The target is an FeS cluster biogenesis domain-containing protein from Bacillaceae, and the sequence shown may be one domain of it: MKVHFTELAKDQLDSYYNEHQQQAGLQLLYDTDGCGCSVDGVFILTIQDEQEHVDMELSSNYRPVGIESRHAVFLDEEMTVDFLPKYQTFMLKSDQQIINPRMRFVSRRENDGEET

The starting binder is a 66-residue minibinder made of three helices: HNFSGLSPRQKRIVDRLIRKIVKWLKEGGESRTAIKSAEYIVELIIKKGNPLLALYFIERLREALQ

Here is the predicted structure of the unmutated complex.
């Protein structure tokens, strides 16, 4: 599985990484908390943390990108992460579909919310 | 089983997931990922309180692998 970051996406993420002196890779995280429908999750872009469930690395033209392998079914073989200045959000797409037309970047610097 | 109580949208989403899993299993290169994904889908649907949809997924997946 491969992820291509556009130049706009890289520029946007570089601003975050440089400002926060971040060293961790990225994660595509399947978030199911927003909907009662069992298969209507959405992907968010986040910083990899100490979560032990990231067990699959995607090929990337930018920083390392990880996922939980059980989420791979919701993705496609070759994907693009773009940044949309009009909406100030990212987009996750493939040549087959738009996976998330407005993908949030959720930065997490600490594990404080992960205690339980 | 009678699955007419499930929404057409839920059936379409699940059917698409089944086709991807079957493709991975038949191609052999992603069998471990396919099994993990199938287990997660069942667990997620049950956790969200829709056991009929979980049964639909299991039965349709079994049929597709025969």
């Amino acid at each position: 599985m491969k992820v291509h970051f556009t130049e706009l996406a890289k520029d946007q993420l570089d601003s975050y990484y440089n400002e926060h002196q971040q060293q961790a890779g990225l994660q595509l995280l399947y978030d199911t908390d927003g909907c009662g429908c069992s298969v209507d999750g959405v992907f968010i872009l986040t910083i990899q943390d100490e979560q032990e469930h990231v067990d699959m690395e995607l090929s990337s033209n930018y920083r390392p990108v990880g996922i939980e392998s059980r989420h791979a079914v919701f993705l496609d073989e070759e994907m693009t992460v773009d940044f949309l200045p009009k909406y100030q959000t990212f987009m996750l797409k493939s040549d087959q579909q738009i996976i998330n037309p407005r993908m949030r970047f959720v930065s997490r610097r600490e594990n404080d919310g992960e205690e339980t | 089983h009678n699955f007419s109580g499930l929404s057409p949208r839920q059936k379409r989403i699940v059917d698409r997931l089944i086709r991807k899993i079957v493709k991975w299993l038949k191609e052999g290169g992603e069998s471990r990922t396919a099994i993990k994904s199938a287990e997660y889908i069942v667990e997620l649907i049950i956790k969200k309180g829709n056991p009929l949809l979980a049964l639909y997924f299991i039965e349709r997946l079994r049929e597709a692998l025969q």

All the structures here, and every verdict on binding, come from a structure prediction model; nothing has been measured in a laboratory.

The binder covers a patch that mixes greasy and charged surface. On the target's helices lie Ser69, Arg70, His71, Ala72, Val73 and Phe74. Its strands add Tyr30, Asp55 and Gln97, and its loops add Thr32, Asp33, Cys35 to Asp40, and Leu75 to Glu77. Binder helix 1 sets Ile13, Leu17, Ile21 and Trp24 against Val39, Val73 and their neighbors, while Arg9 and Lys20 form salt bridges with target Asp40 and Asp76. On helix 2, Tyr40 sits among Tyr30, Arg70, His71 and Phe74, Lys36 pairs with Asp55, and Ile45 and Lys48 lie near Ser38. Each step below swaps several binder residues at once and is compared with the working design, the best found up to that point.

### Step 1: positions 9 and 45

What happens when Arg9Glu on helix 1 is joined by Ile45His on helix 2? The modelled interface deteriorates, and the working design stays as it is. Arg9 had a salt bridge with target Asp40, and Glu9 holds no lasting contact. His45 still meets Val39 but loses Ser38. Elsewhere, Ile13 lets go of Val39 and Arg16 of Gln97. One plausible factor is charge, since Glu9 puts a negative group where the target already has one.

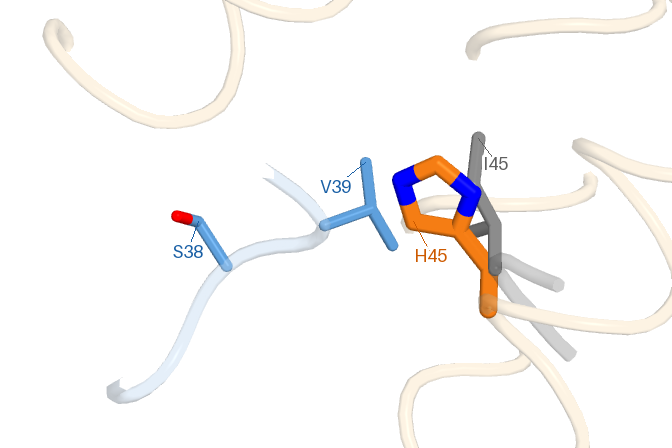
Binder swap Ile45His near target Ser38 and Val39, with the old side chain in gray, the new one in orange and the target residues in blue. In every panel, a dashed line is a polar contact in that particular model; the description keeps to bonds found in a majority of the models.

### Step 2: positions 20, 40 and 45

Can the interface take Lys20Asp on helix 1 together with Tyr40Thr and Ile45Val on helix 2? The trio is computed to be strongly unfavorable, so it is not carried forward. The model finds no reliable placement for this variant, which leaves no new contacts to read. In the working design, Lys20 bonds to the backbone of Val73 and Leu75 and pairs with Asp76. Asp20 would probably repel Asp76, though the other two swaps may matter as much.

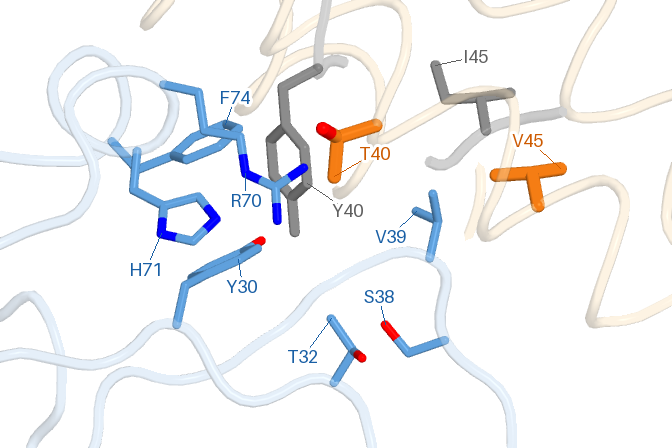
Binder swaps Tyr40Thr and Ile45Val, with target Tyr30, Thr32, Ser38, Val39, Arg70, His71 and Phe74.

### Step 3: positions 20, 45 and 48

What if the same region receives Lys20Asn, Ile45Thr and Lys48Ser? In silico, the variant performs about level with the working design, which is kept. Asn20 retains a hydrogen bond to the backbone of Val73 but gives up the salt bridge with Asp76. Thr45 touches Ser38 and Val39 only lightly, and Ser48 keeps Ser38 while losing its bond to the backbone of Thr32. The contacts thin out without a matching drop in the prediction, and they don't explain why.

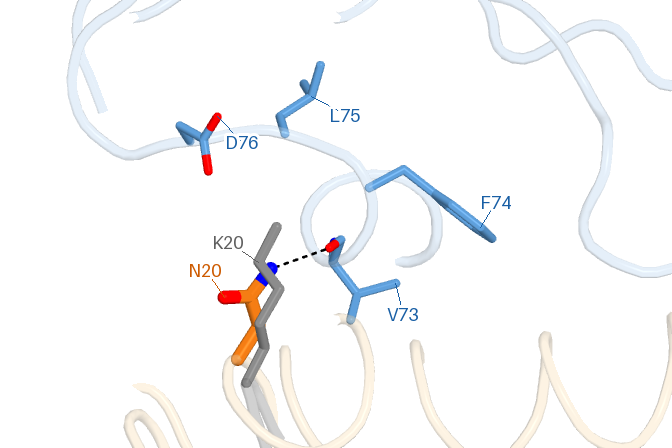
Binder swap Lys20Asn, with target Val73, Phe74, Leu75 and Asp76.

### Step 4: positions 36, 40 and 53

How does the design respond to Lys36Tyr and Tyr40Glu on helix 2, plus Leu53Trp on helix 3? It underperforms in silico by a wide margin, and the working design is unchanged. Again the predicted placement is too uncertain to show new contacts. Before the swaps, Lys36 pairs with Asp55 and lies against Arg70, Tyr40 fills its four-residue site, and Leu53 just reaches Ser38. Losing the aromatic ring at 40 may be costly, but the bundle cannot single it out.

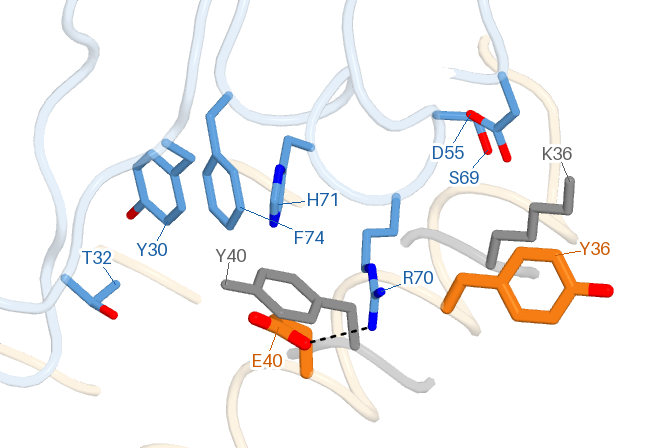
Binder swaps Tyr40Glu and Lys36Tyr, with target Tyr30, Thr32, Asp55, Ser69, Arg70, His71 and Phe74.

### Step 5: positions 16, 20 and 40

Would Arg16Tyr and Lys20Gln on helix 1 sit well with Tyr40His on helix 2? The modelled interface deteriorates sharply, and none of the three is kept. No dependable pose emerges. Arg16 had been hydrogen-bonded to Gln97, Lys20 to the backbone near Asp76, and Tyr40 had been resting on Tyr30, Arg70, His71 and Phe74. Histidine has a ring, but a smaller and more polar one, which may suit that site less well.

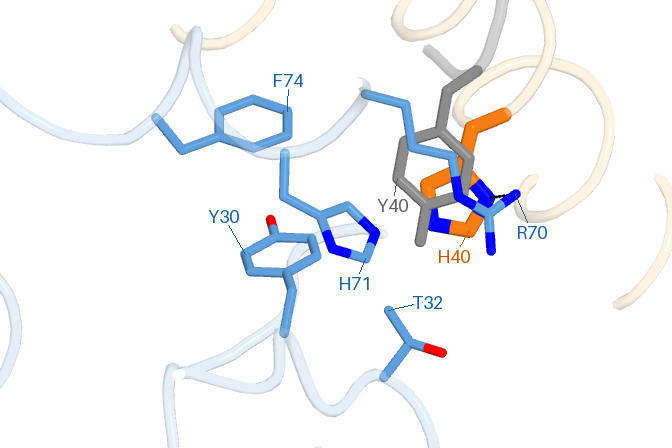
Binder swap Tyr40His, with target Tyr30, Thr32, Arg70, His71 and Phe74.

### Step 6: positions 40 and 48

Does helix 2 tolerate Tyr40Gln alongside Lys48Pro? The pair is computed to be highly unfavorable, and the working design stands. Here too the model cannot place the binder with confidence. The old Lys48 bonds to the backbone of Thr32 and lies against Ser38. Proline tends to disrupt helices, so Lys48Pro may disturb more than its own contacts, while Tyr40Gln removes a ring at the same time.

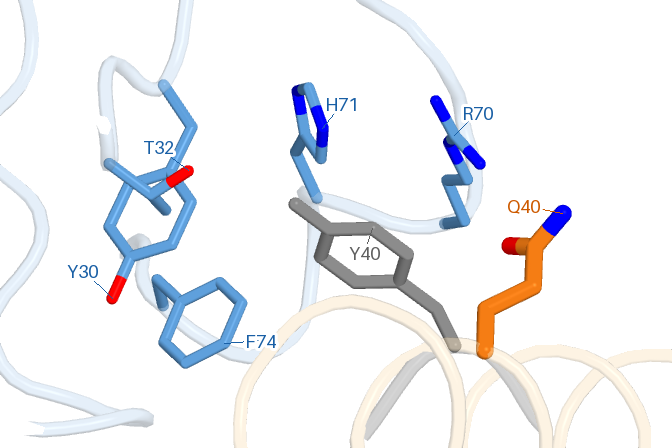
Binder swap Tyr40Gln, the variant laid onto the earlier design's pose, with target Tyr30, Thr32, Arg70, His71 and Phe74.

### Step 7: positions 3, 10 and 40

What do Phe3Tyr in the opening loop, Gln10Glu on helix 1 and Tyr40Phe on helix 2 do together? The variant outperforms the working design in silico and replaces it. Phe40 keeps all four of Tyr40's neighbors: Tyr30, Arg70, His71 and Phe74. Glu10, where Gln10 had no lasting contact, now meets Cys37 and hydrogen-bonds to Ser38, both backbone and side chain. Position 3 touches nothing before or after. The new Glu10 bonds may help, though the gain belongs to the set.

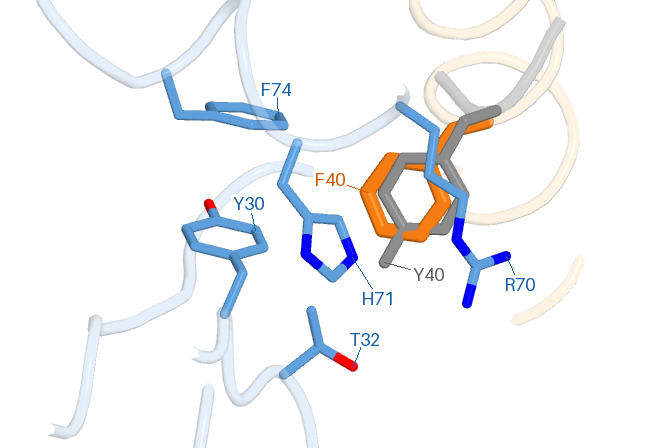
Binder swap Tyr40Phe, with target Tyr30, Thr32, Arg70, His71 and Phe74.

### Step 8: positions 20, 21 and 53

With Phe40 in place, how do Lys20Glu, Ile21Val and Leu53Phe fare? The modelled interface becomes far worse, so the three are dropped. Glu20 rests on Phe74 but has neither the salt bridge with Asp76 nor the bonds to the backbone. Val21 loses Val73, whereas Phe53 gains Val39. As with Asp20 earlier, a negative side chain close to Asp76 is a likely handicap.

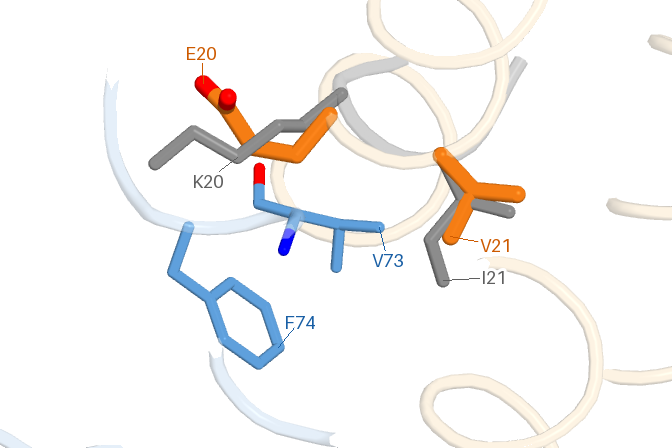
Binder swaps Lys20Glu and Ile21Val, the old binder laid onto the new pose, with target Val73 and Phe74.

### Step 9: positions 9, 13 and 20

Can helix 1 trade charge for neutral side chains through Arg9Asn, Ile13Leu and Lys20Ile? The prediction hardly moves, and the working design is retained. Asn9 and Ile20 give up the salt bridges with Asp40 and Asp76. Leu13 still rests on Val39, and Ile20 lies against both Val73 and Phe74. That greasy contact may offset some of the lost polar ones.

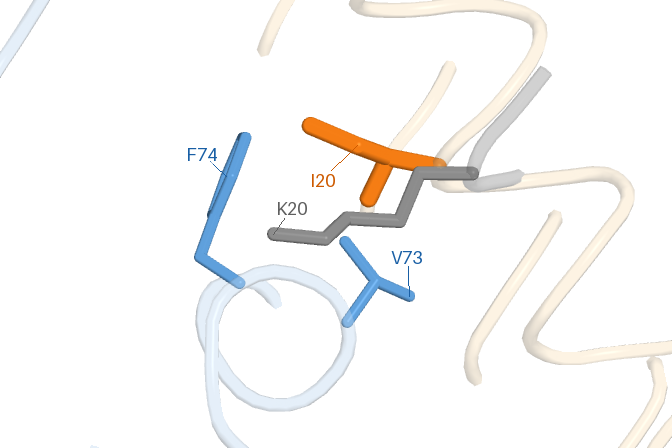
Binder swap Lys20Ile, the old binder laid onto the new pose, with target Val73 and Phe74.

### Step 10: positions 40, 41 and 50

Is there room for Phe40Trp and Ile41Thr on helix 2, with Asn50Asp in the loop after it? The combination is computed to be much less favorable, and it goes no further. Trp40 keeps every neighbor of Phe40 and adds Thr32. Thr41 makes only slight contact, as Ile41 did, and Asp50 loses Asn50's hydrogen bond to Ser38. The lost bond may contribute, but the contacts do not account for so large a fall.

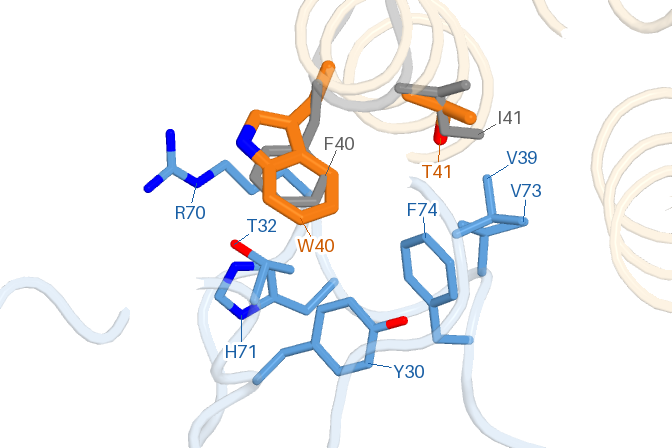
Binder swaps Phe40Trp and Ile41Thr, with target Tyr30, Thr32, Val39, Arg70, His71, Val73 and Phe74.

### Step 11: positions 20 and 44

What follows from Lys20Gly on helix 1 and Leu44His on helix 2? The pair underperforms heavily in silico, leaving the working design in place. Gly20 retains only a faint touch on Val73. His44 still lies on Thr32 and Val39, just as Leu44 did, while Lys36 loses its salt bridge with Asp55. Glycine has no side chain to reach the target, a likely part of the decline.

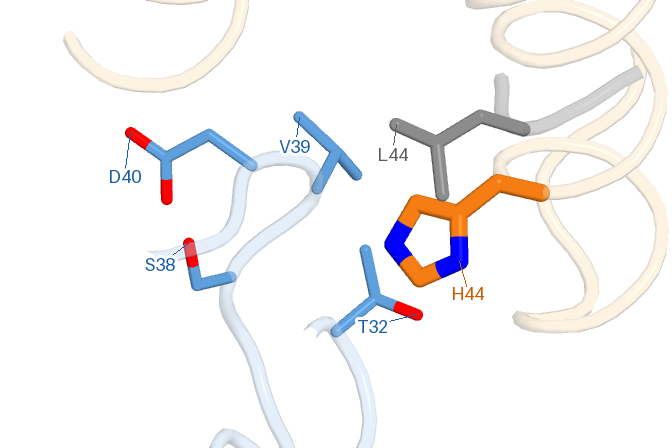
Binder swap Leu44His, with target Thr32, Ser38, Val39 and Asp40.

### Step 12: positions 1, 36 and 44

How about His1Pro at the chain start, with Lys36Leu and Leu44Met on helix 2? The modelled interface improves, and all three swaps enter the working design. Leu36 stays against Arg70 but gives up the salt bridge with Asp55. Met44 keeps Thr32 and Val39, and position 1 contacts nothing either way. Glu10 now reaches Val39, and Lys48 reaches Thr32. These modest shifts don't make clear which swap matters.

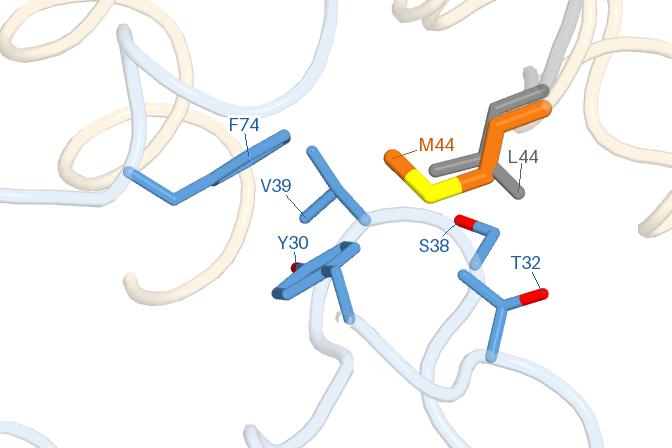
Binder swap Leu44Met, with target Tyr30, Thr32, Ser38, Val39 and Phe74.

### Step 13: positions 29 and 45

What does a serine do at two places, Gly29Ser in a loop and Ile45Ser on helix 2? The variant is computed to be more favorable and becomes the working design. Ser29 has no lasting target contact. Ser45 exchanges Ile45's contact with Val39 for a hydrogen bond to Ser38, a sensible match between two small polar groups. Ile13 gains Asp40 and Leu17 gains Val39, while Glu10 loses its contacts with Cys37 and Ser38.

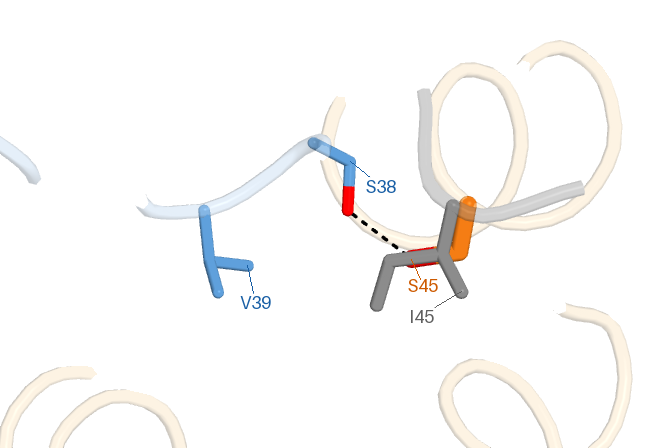
Binder swap Ile45Ser, with target Ser38 and Val39.

### Step 14: positions 37 and 48

Could larger side chains serve helix 2, as Ser37Gln and Lys48Tyr? The modelled interface drops steeply, and neither swap is adopted. Gln37 stays on Val73 but loses Ser37's hydrogen bond to the backbone of Arg70. Tyr48 bonds to Thr32 and Asp33 in place of Lys48's bonds to the backbone of Thr32 and Cys35. Arg32 also lets go of Asp55 and Ser69, and that lost charge pairing may add to the decline.

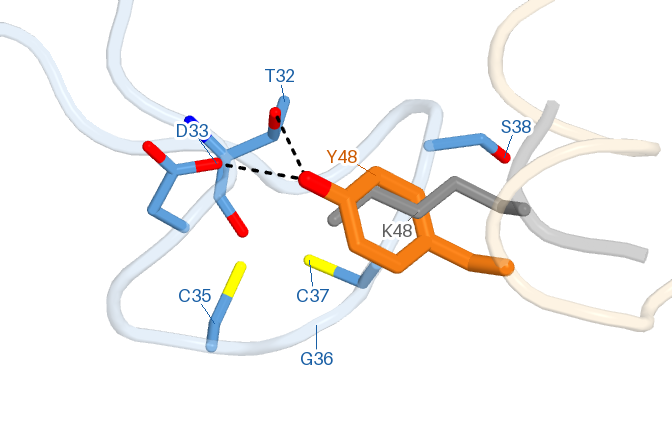
Binder swap Lys48Tyr, with target Thr32, Asp33, Cys35, Gly36, Cys37 and Ser38.

### Step 15: positions 17, 45 and 48

What if Leu17Met on helix 1 meets Ser45Met and Lys48Arg on helix 2? In silico, the result is far poorer, and the working design remains. Arg48 actually gains hydrogen bonds, reaching the backbone of Thr32, Cys35, Cys37 and Asp40. Met17 loses Val39, and Met45 only grazes Ser38 and Val39. Met45 cannot replace Ser45's side-chain hydrogen bond, which may be part of the trouble.

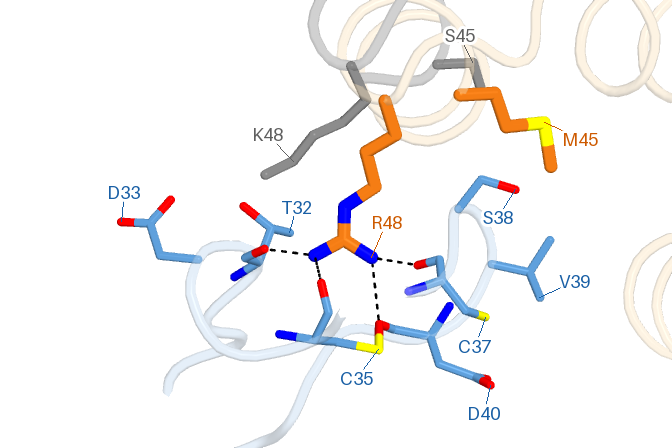
Binder swaps Lys48Arg and Ser45Met, with target Thr32, Asp33, Cys35, Cys37, Ser38, Val39 and Asp40.

### Step 16: positions 9, 37 and 40

Can Arg9His on helix 1 be combined with Ser37Tyr and Phe40Gln on helix 2? The trio is computed to be very unfavorable, and it is set aside. The model offers no trustworthy pose. At stake are Arg9's salt bridge with Asp40, Ser37's bond to the backbone of Arg70, and Phe40's aromatic contacts. Polar Gln40 is a poor substitute for a ring, though its share cannot be separated.

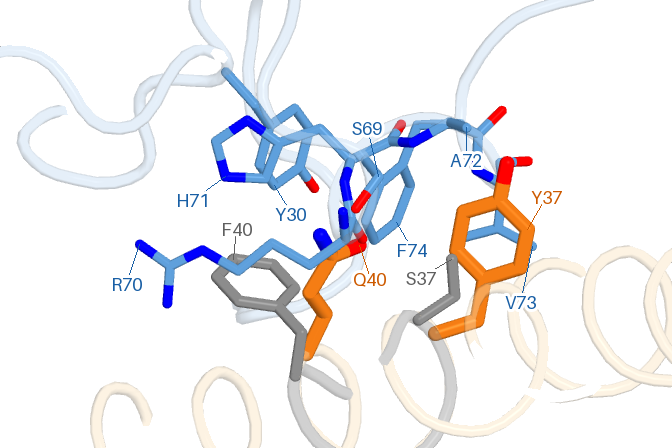
Binder swaps Phe40Gln and Ser37Tyr, the variant laid onto the earlier design's pose, with target Tyr30, Ser69, Arg70, His71, Ala72, Val73 and Phe74.

### Step 17: positions 32 and 45

What do Arg32Val and Ser45Gly, both on helix 2, change? The modelled interface deteriorates, plainly but not drastically, and the working design holds. Val32 has no lasting contact where Arg32 paired with Asp55 and bonded to Ser69. Gly45 touches Ser38 only faintly. Both swaps remove polar side chains that had partners, a reasonable explanation for the loss.

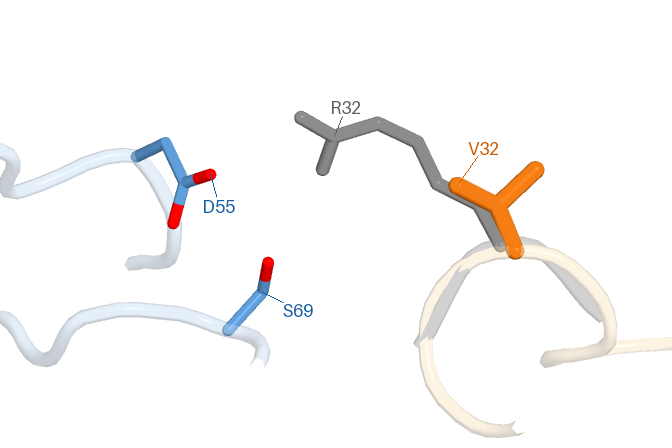
Binder swap Arg32Val, with target Asp55 and Ser69.

### Step 18: positions 13, 20 and 40

How do Ile13Val and Lys20Ile on helix 1 combine with Phe40His on helix 2? The variant falls far behind the working design in silico and is not kept. Val13 loses Asp40, Ile20 keeps only Val73, and His40 keeps Arg70, His71 and Phe74 but misses Tyr30. The more polar ring at 40 may be part of the cause.

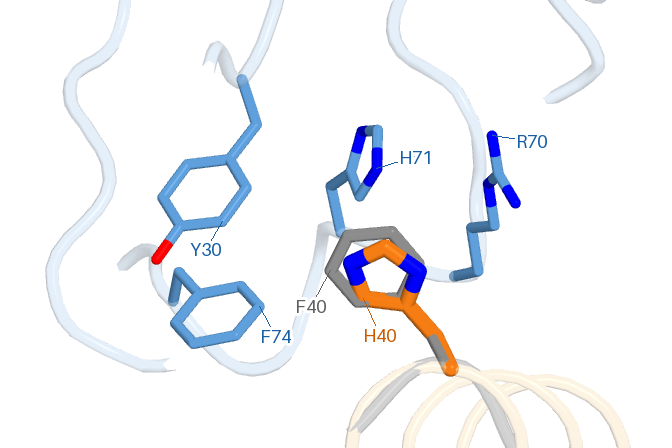
Binder swap Phe40His, with target Tyr30, Arg70, His71 and Phe74.

### Step 19: positions 13, 17 and 41

Can the greasy contacts be rearranged with Ile13Leu, Leu17Asn and Ile41Phe? The modelled interface worsens greatly, and the working design is unchanged. Leu13 moves from Val39 and Asp40 to Phe74, Asn17 keeps only Val73, and Phe41 rests on Phe74. Arg16 gains a salt bridge with Asp76, but Ser45 loses Ser38. Polar Asn17 suits a greasy surface poorly, which may weigh on the result.

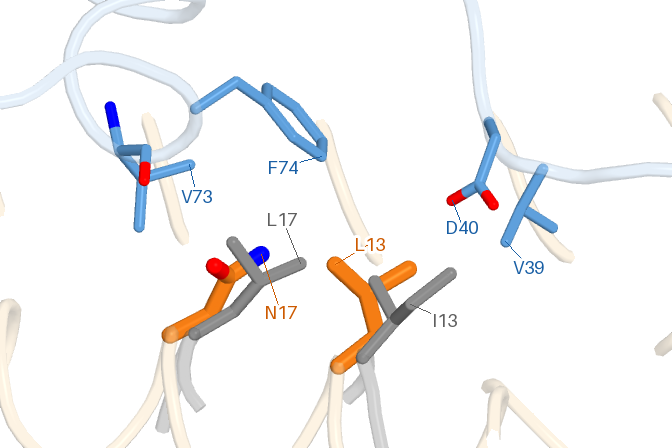
Binder swaps Leu17Asn and Ile13Leu, with target Val39, Asp40, Val73 and Phe74.

### The design that remains

The best design overall is the one reached at step 13, predicted to be far better than the start. It carries His1Pro, Phe3Tyr, Gln10Glu, Gly29Ser, Lys36Leu, Tyr40Phe, Leu44Met and Ile45Ser: PNYSGLSPREKRIVDRLIRKIVKWLKEGSESRTAILSAEFIVEMSIKKGNPLLALYFIERLREALQ

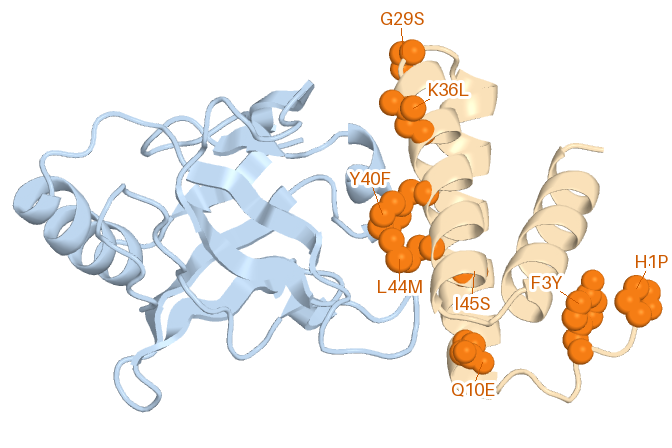
The whole final complex, with the target in pale blue, the binder in pale orange and the side chains that differ from the start as orange spheres.

### What this target wants from a binder

Because every step joins at least two swaps, these lessons are leanings, not proofs. The predictions favor a greasy stripe on helix 1, with Ile13, Leu17, Ile21 and Trp24 facing Val39, Val73 and nearby residues. Position 40 favors a large aromatic: Phe40 is in the best design, and sets with Thr, Glu, Gln or His there all fall far behind. Trp40 also appears in a losing set, so size may have a limit.

Position 45 leans toward a small side chain that can hydrogen-bond to Ser38. Serine is in the best design and threonine in a neutral set, while sets with His, Val, Met or Gly do worse. At position 20, lysine remains the choice, facing Asp76 and the backbone of Val73 and Leu75. Asn and Ile each appear once in a neutral set, so the salt bridge is not clearly essential, but acidic side chains are best avoided there. Arg32 is worth keeping opposite Asp55, and so is Ser37, which bonds to the backbone of Arg70. Lys48 also stays, with proline a particular risk in its helix. At position 36, leucine against Arg70 is compatible with the best prediction, even without a salt bridge.